The target was the CdiI immunity protein domain-containing protein.

Target sequence: MGFEGAVWRLMRQEELLGEIVIDEADFPWLNGRFVPTPTFSEVKPWFDASLALMEAEEYEQFDHAYERIADTLSLVAPSGPVAEFLLHISDDRAWFRWSDEPFGDG

Starting nanobody, numbered sequentially along the chain: QVQLQESGGGLVQAGGSLRLSCTTSGFTSRLFILSWFRQAPGEEREFVGAIVGYDDDTDYADSVKGRFTISRDNAKNTFYLQMNSLKTEDTAVYYCAATYEFGQKVRRPERYNYWGQGTQVTVSS

Modelled complex:
């Protein structure tokens, strides 16, 4: 995965919420340093809530809570927006998976 | 709860092939990772390969890369481990394991919450 140093962007429409500077690839995750803009504070509770649900092993509730992130925000690779993503943000770290096609039924 | 059941183990000669199956049920989210591990007597469980439950992306241990392939049949809720060019060193109990999306280091068995019972694969020379 030769993505070290790449900058990914978390967007709400045209508004930048933060950048992820990639520093590790550890299948299936890309990991990086998260550099928020001030506006990120408006959505930070969504990421905090979804992560707390995963840590509590409340997976069905996680799926519901994550819909707001998935429906409202975009993740943009250096090559352009991705079709779907699973993104966690905690403190100054982000780790995520993505697809150029919609996620399949499981 | 998530249930996993392996099948397809047996005795096979070196150079041969074998396909293992892992039948799954009870997932409450499509955001899971399914992996195969194996354990030889007196050894720790060893990562063999993983597949992401929602997009079929895969990863393999170097020792099996190019010889083993993971695939799925969604209609049957079944994942497969196709093992080709088998070696005596592949002799082990093979396990399928699953975890919902949670953190890093998915090659480590400690990250997996759900395990099958295992199926024995014996490769004779």
């Amino acid at each position: 995965m030769g993505f070290e140093g790449a900058v990914w962007r978390l967007m709400r429409q045209e508004e930048l919420l933060g950048e992820i500077v990639i520093d590790e690839a550890d299948f299936p995750w890309l990991n990086g340093r998260f550099v928020p803009t001030p506006t990120f504070s408006e959505v930070k509770p969504w990421f905090d809530a979804s992560l707390a649900l995963m840590e509590a092993e409340e997976y069905e509730q996680f799926d519901h809570a994550y819909e707001r992130i998935a429906d409202t925000l975009s993740l943009v690779a250096p090559s352009g927006p991705v079709a779907e993503f699973l993104l966690h943000i905690s403190d100054d770290r982000a780790w995520f998976r993505w697809s150029d096609e919609p996620f399949g039924d499981g | 709860q998530v249930q996993l059941q392996e099948s397809g183990g047996g005795l096979v000669q070196a150079g041969g092939s074998l396909r293992l199956s892992c039948t799954t049920s009870g997932f409450t989210s499509r955001l899971f990772i399914l992996s195969w591990f194996r354990q030889a007597p007196g050894e720790e469980r060893e990562f063999v390969g993983a597949i992401v439950g929602y997009d079929d992306d895969t990863d393999y241990a170097d020792s099996v890369k190019g010889r083993f392939t993971i695939s799925r049949d969604n209609a049957k809720n079944t994942f497969y481990l196709q093992m080709n060019s088998l070696k005596t060193e592949d002799t082990a109990v093979y396990y399928c394991a699953a975890t919902y999306e949670f953190g890093q280091k998915v090659r480590r068995p400690e990250r997996y919450n759900y395990w099958g019972q295992g199926t024995q694969v014996t490769v004779s020379s």

All structures and binding effects described here were predicted by computation, and none was measured.

## Mutant 1: R30E/F32Y

The R30E/F32Y mutant, altered in CDR1, was predicted to bind less avidly than the starting design, which remained the incumbent. Binder R30 had formed a salt bridge with target E84 and rested against target F103, while binder F32 had no stable partner. The mutant could not be placed reliably on the target. Repulsion between the new glutamate and target E84 was a plausible cause, although F32Y may have contributed.

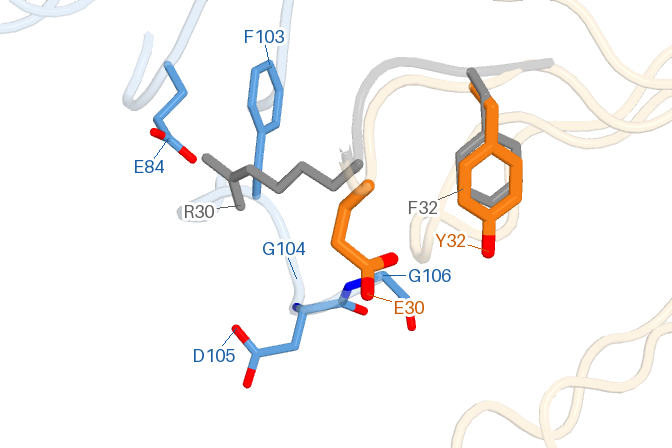
R30E/F32Y laid onto the earlier pose near target E84 and F103 to G106, with old side chains gray, new ones orange and target residues blue. These views use one predicted model apiece and draw its polar contacts as dashes; the text goes by what most predictions agree on, which may be fewer bonds.

## Mutant 2: T58M/V106M

The T58M/V106M variant's modelled grip was looser than the incumbent's. Binder V106 in CDR3 had packed against target F27 and P28, whereas T58 in CDR2 only grazed that phenylalanine. No dependable binding geometry emerged. A long methionine may have fitted poorly where compact valine had sat, but the two mutations were not tested separately.

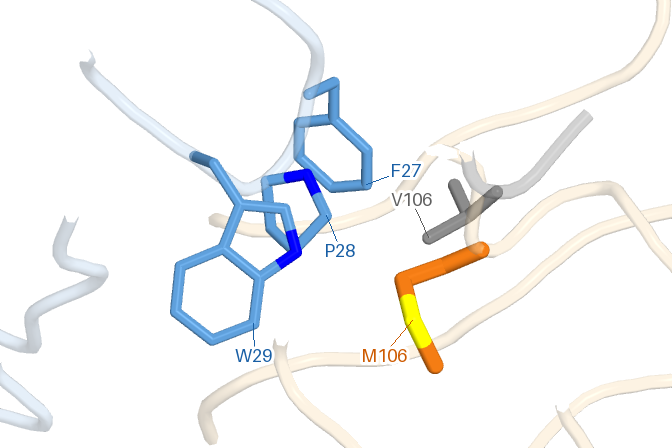
V106M beside target F27, P28 and W29.

## Mutant 3: E101L

When E101L was applied in CDR3, predicted binding strengthened greatly, and this mutant became the incumbent. The glutamate had hydrogen-bonded to target H88 while lying among the hydrophobic target residues W29, M54 and L86. Leucine packed against target P28 and W29, probably sparing the cost of stripping water from a charge. Elsewhere, binder R30 gained a salt bridge to target D105, binder L31 reached target F103, and binder F102 made a backbone hydrogen bond to target W95.

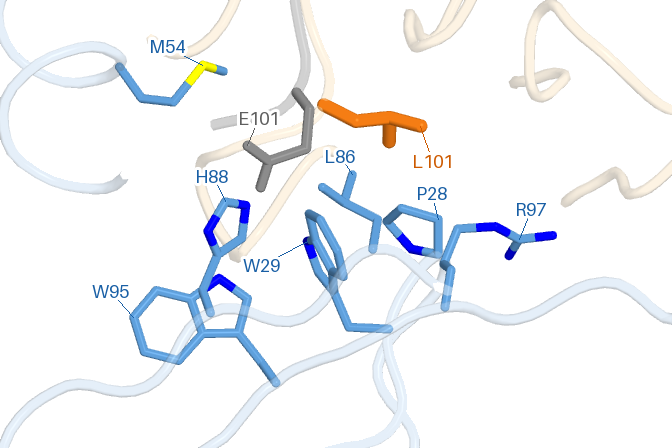
E101L among target P28, W29, M54, L86 and H88.

## Mutant 4: Y54K

Y54K, in CDR2, was predicted to render the binder less potent than the incumbent. The tyrosine had hydrogen-bonded to target R97 and leaned on target F103, but lysine merely brushed target G104 to G106. The newly acquired contacts of binder R30 and L31 also disappeared. A flexible cation near the target's arginine was probably a poor substitute for an uncharged packing surface.

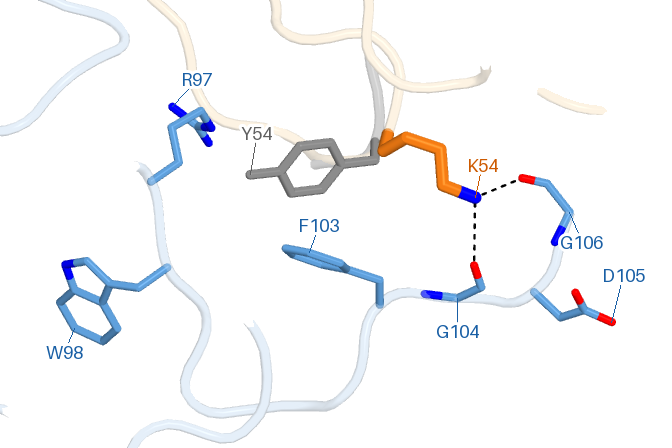
Y54K near target R97 and F103 to G106.

## Mutant 5: F102I

With F102I in CDR3, computed binding came out about equal to that of the incumbent, which was retained. Phenylalanine had touched target L51, M54, E55 and H88, whereas isoleucine kept only the M54 contact and the backbone hydrogen bond to target W95. Other contacts were both gained and lost. A smaller hydrophobic side chain apparently sufficed here.

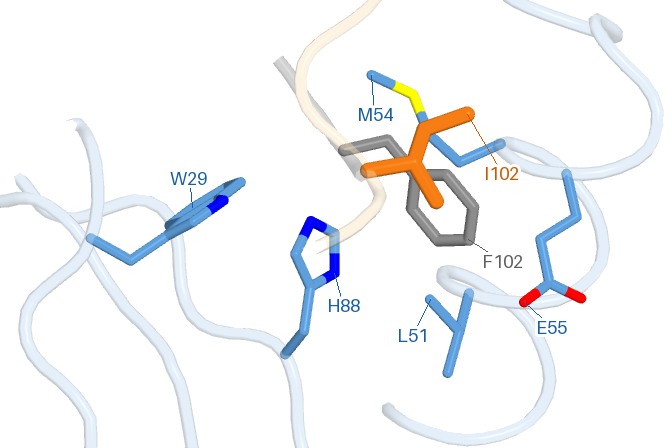
F102I beside target L51, M54, E55 and H88.

## Mutant 6: T28N/D57N

The T28N/D57N mutant was expected to bind far less avidly than the incumbent. In CDR2, N57 still lay against target F27 but lacked the aspartate's salt bridge to target R97. In CDR1, position 28 lost what had been only a glancing contact. The hydrogen bonds from binder Y54 to target R97 and from binder F102 to target W95 also went. The missing charge seemed the likelier cause, though it was not isolated.

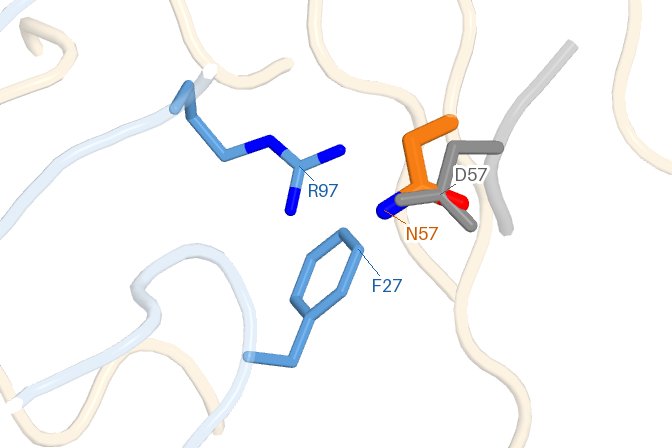
D57N beside target F27 and R97.

## Mutant 7: L31F/R111A

The L31F/R111A variant's predicted grip was tighter than before, and both mutations passed into the new incumbent. In CDR1, F31 kept the leucine's contacts with target L86 and F103 and extended to target F62 and D63. Its neighbors engaged too, with binder S29 packing against target Y59 and the binder R30 backbone bonding to target D63, although some contacts elsewhere were lost. Position 111 in CDR3 had no lasting contact before or after. Better filling of a hydrophobic patch was therefore an attractive explanation, but a contribution from R111A could not be excluded.

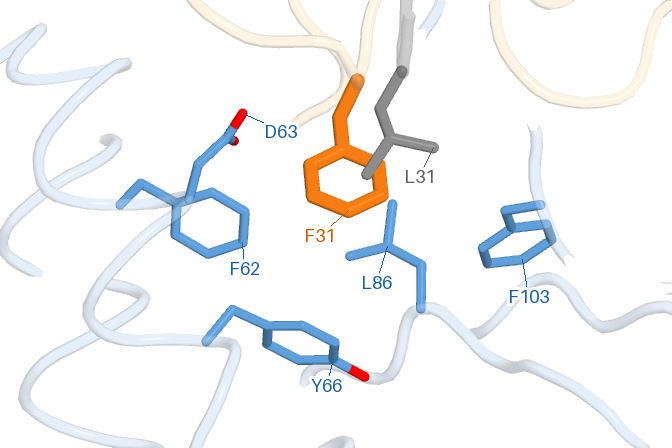
L31F among target F62, D63, Y66, L86 and F103.

## Mutant 8: I33Q/D57W

When I33Q/D57W was applied, modelled binding weakened relative to the incumbent. In CDR2, tryptophan preserved the contact with target F27 but could not form the salt bridge to target R97. In CDR1, position 33 remained marginal, shifting from target F27 and P28 toward R97. Binder V52 and V106 both lost their packing against target F27, suggesting that the bulky indole may have disturbed its neighbors.

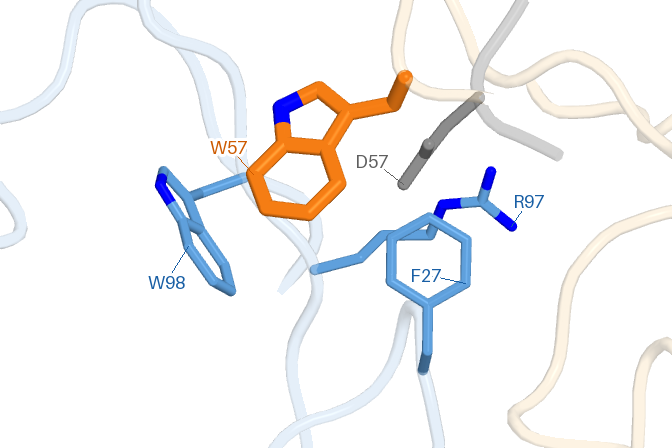
D57W near target F27, R97 and W98.

## Mutant 9: T28Y/F31V

T28Y/F31V, both in CDR1, lowered the binder's predicted potency below the incumbent's. Valine retained target F62 and L86 and picked up M54, but no longer reached D63 or F103. Binder Y28 only skimmed target D63, and binder S29, R30 and F32 each lost a packing contact. The loop may have needed a larger residue at position 31 to stay seated, though the new tyrosine could also have unsettled it.

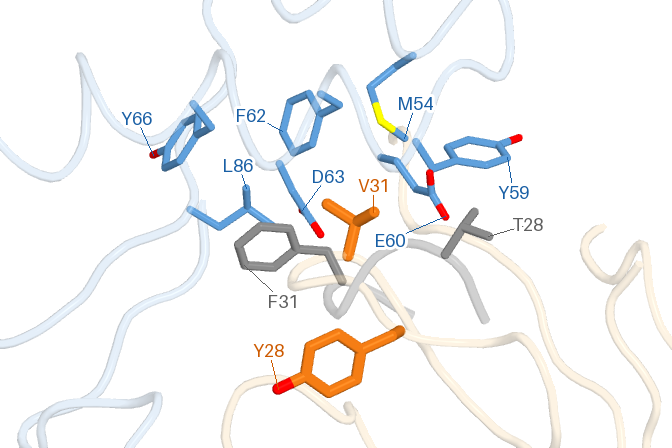
T28Y/F31V near target M54, Y59, F62, D63 and L86.

## Mutant 10: V52Q/Y54H

With V52Q/Y54H in CDR2, computed binding came out weaker than for the incumbent. Binder Q52 exchanged target F27 for P28 and added a hydrogen bond to target R97. Binder H54 kept the tyrosine's packing against target F103 and its backbone bond to target G104. These contacts did not explain the decline, although burying more polar groups may have carried a cost.

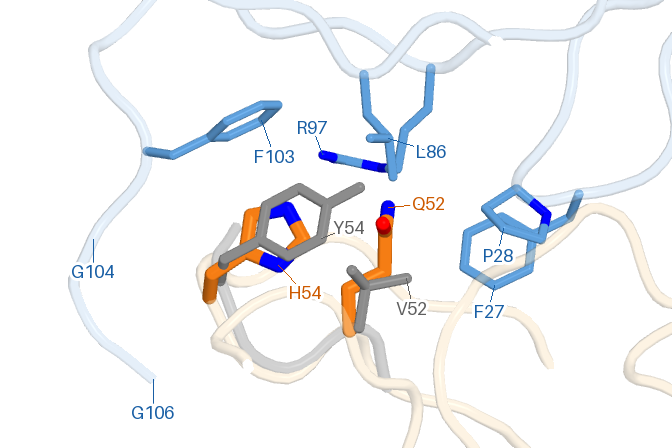
V52Q/Y54H near target F27, P28, R97, F103 and G104.

## Mutant 11: L101Y

The L101Y mutant was predicted to bind less avidly than the incumbent. At this CDR3 position leucine had rested on target W29, and tyrosine touched target P28 and L86 as well, so broader contact brought no benefit. Since glutamate had also fared worse than leucine, the site appeared to prefer a moderately sized, wholly nonpolar side chain.

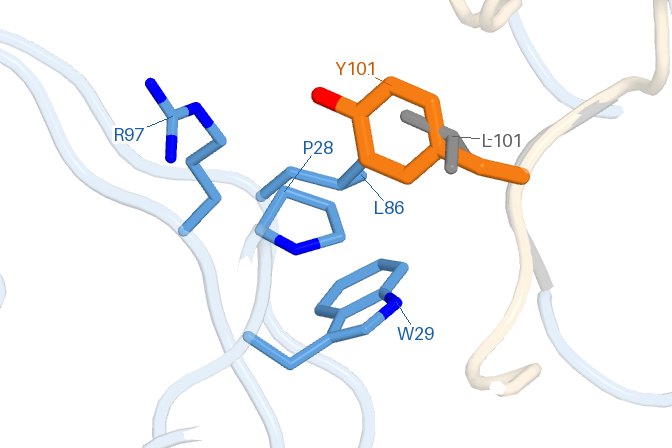
L101Y among target P28, W29, L86 and R97.

## Mutant 12: V52F/Y100F

The V52F/Y100F variant's modelled grip was much looser than the incumbent's. Locally little changed: F52 in CDR2 added target P28 to its F27 and R97 contacts, and F100 in CDR3 still met target Y59. However, binder D57 lost target F27, and binder K105 lost its salt bridge to target E24. Crowding at position 52, removal of the hydroxyl at position 100, or both could have been responsible.

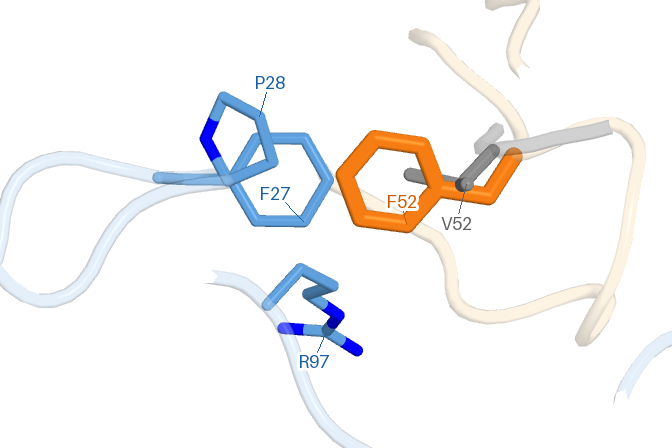
V52F beside target F27, P28 and R97.

## Mutant 13: Y54V/G103R

When Y54V/G103R was applied, predicted binding strengthened greatly, and both mutations joined the incumbent. In CDR2, valine preserved the packing against target F103 and the backbone-to-backbone hydrogen bond with target G104, so neither required the ring. In CDR3, glycine had only grazed target W29 and W95, whereas arginine made a backbone hydrogen bond to W29. Binder I33 and L101 also settled against target P28, and binder Y100 against target M54. A more compact CDR2 residue or a less flexible CDR3 backbone might have improved the seating, but their effects could not be separated.

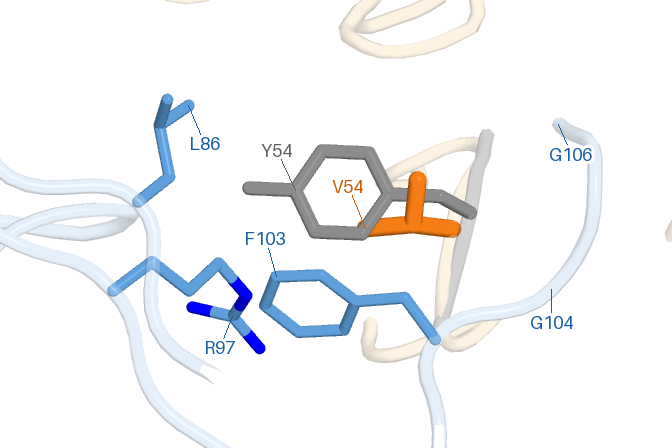
Y54V near target L86, R97, F103 and G104.

## Mutant 14: D59G

D59G left the binder's predicted potency about unchanged, and the incumbent was kept. The CDR2 aspartate had lain against target F27, which glycine scarcely reached. This side chain, which had formed no salt bridge, seemed to contribute little.

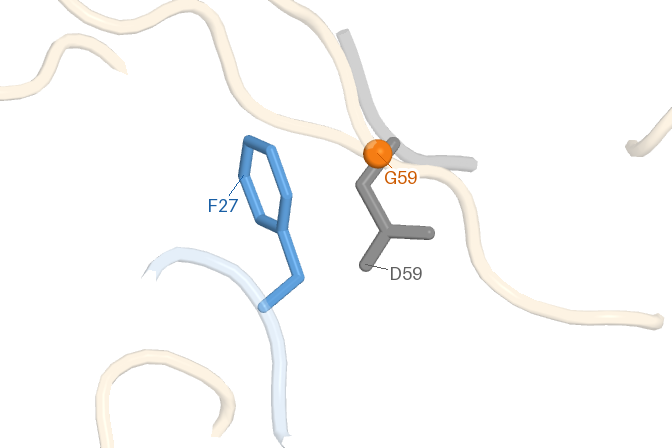
D59G beside target F27.

## Mutant 15: S29I

With S29I in CDR1, computed binding came out far weaker than for the incumbent. Serine had packed against target Y59 and hydrogen-bonded to target D63, while isoleucine held no stable contact. The loop's contacts were reshuffled: binder R30 traded its hydrogen bonds to target D63 and G104 for a salt bridge with D63, and binder F31 lost target L86 while gaining Y59. The small hydroxyl side chain had probably held the loop in register.

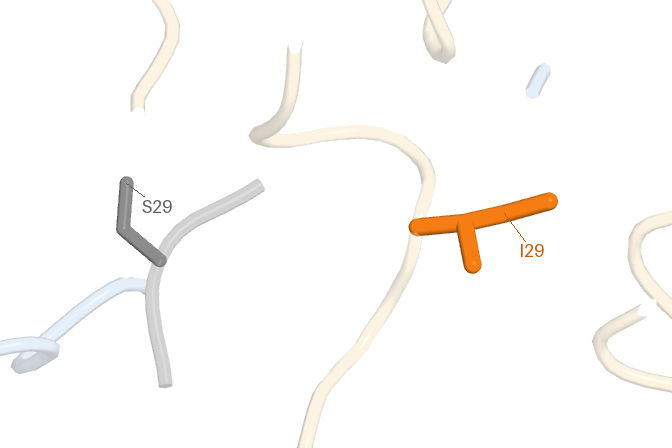
S29I with the old binder laid onto the new pose and no target residue near enough to be drawn.

## Mutant 16: Y100A/F102R

The Y100A/F102R mutant, altered in CDR3, was expected to bind far less avidly than the incumbent. Alanine still touched target M54 and Y59, though with less surface to offer. Arginine kept target M54 but gave up L51, E55 and H88, and its backbone bond moved from target W95 to W29. Binder R103 also came close to the like-charged target R93. Reduced hydrophobic burial and electrostatic repulsion may both have mattered.

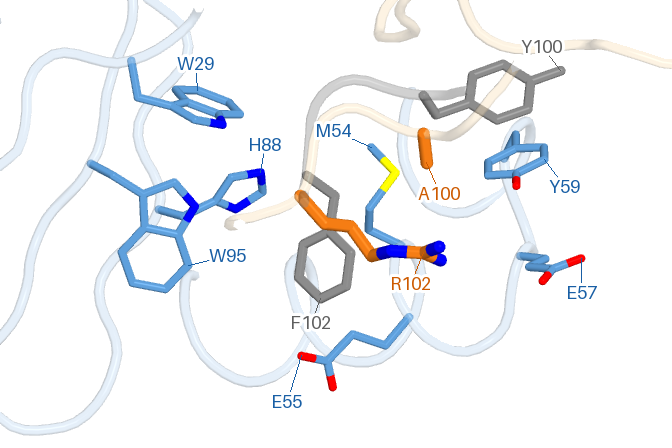
Y100A/F102R near target W29, M54, E55, Y59, H88 and W95.

## Mutant 17: Y100W/Q104Y

The Y100W/Q104Y variant's predicted grip was much looser than the incumbent's. In CDR3, W100 gained a hydrogen bond to target Y59 but lost target M54. Binder Y104 lay against target W29 and W95 but lacked the glutamine's hydrogen bond to target N31. Added aromatic bulk apparently failed to replace those specific contacts, although neither mutation was tested alone.

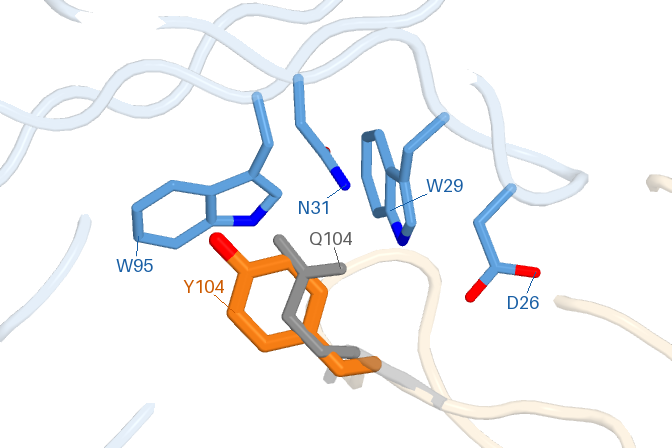
Q104Y near target D26, W29, N31 and W95.

## The final design

The best design overall was mutant 13, which carried L31F/Y54V/E101L/G103R/R111A and was predicted to bind far better than the starting nanobody, in a confidently modelled interface.

Final sequence: QVQLQESGGGLVQAGGSLRLSCTTSGFTSRFFILSWFRQAPGEEREFVGAIVGVDDDTDYADSVKGRFTISRDNAKNTFYLQMNSLKTEDTAVYYCAATYLFRQKVRRPEAYNYWGQGTQVTVSS

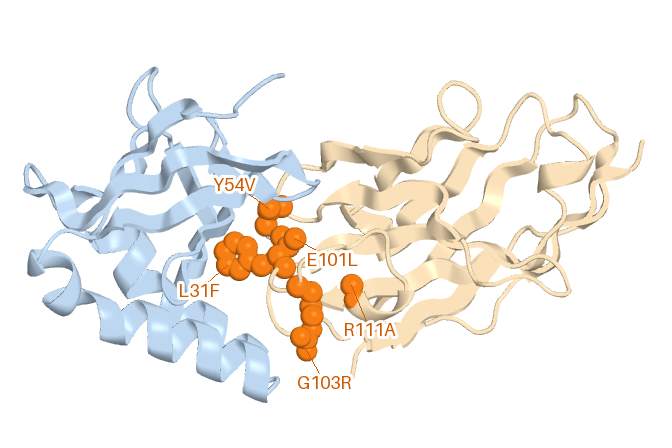
The whole final complex, with the target pale blue, the binder pale orange and the side chains that differ from the start as orange spheres.

## What the target favored

The predictions favored hydrophobic side chains matched in size to their sites. The clearest case was binder position 101, where leucine against target P28, W29 and L86 outperformed both glutamate and tyrosine. Binder position 102 accepted phenylalanine or isoleucine against target M54. Paired mutations suggested a large ring at binder position 31, facing target F62, L86 and F103, and compact valines at binder positions 52 and 54, the latter introduced together with binder R103.

Around this packing, the favored polar contacts were those of binder S29 with target D63 and, on evidence from paired mutations, binder D57 with target R97 and binder Q104 with target N31. Binder K105 formed salt bridges with target E24 and D26 but was never varied, while the side chain of binder D59 appeared dispensable.

In the binder, the predictions disfavored isoleucine at 29 and lysine at 54, as well as double mutants that removed the charge at 57, reversed it at 30, placed arginine at 102, enlarged V52 or V106, or replaced Y100. Overall, they favored a close nonpolar fit with the key hydrogen bonds and salt bridges preserved, and seldom rewarded added bulk.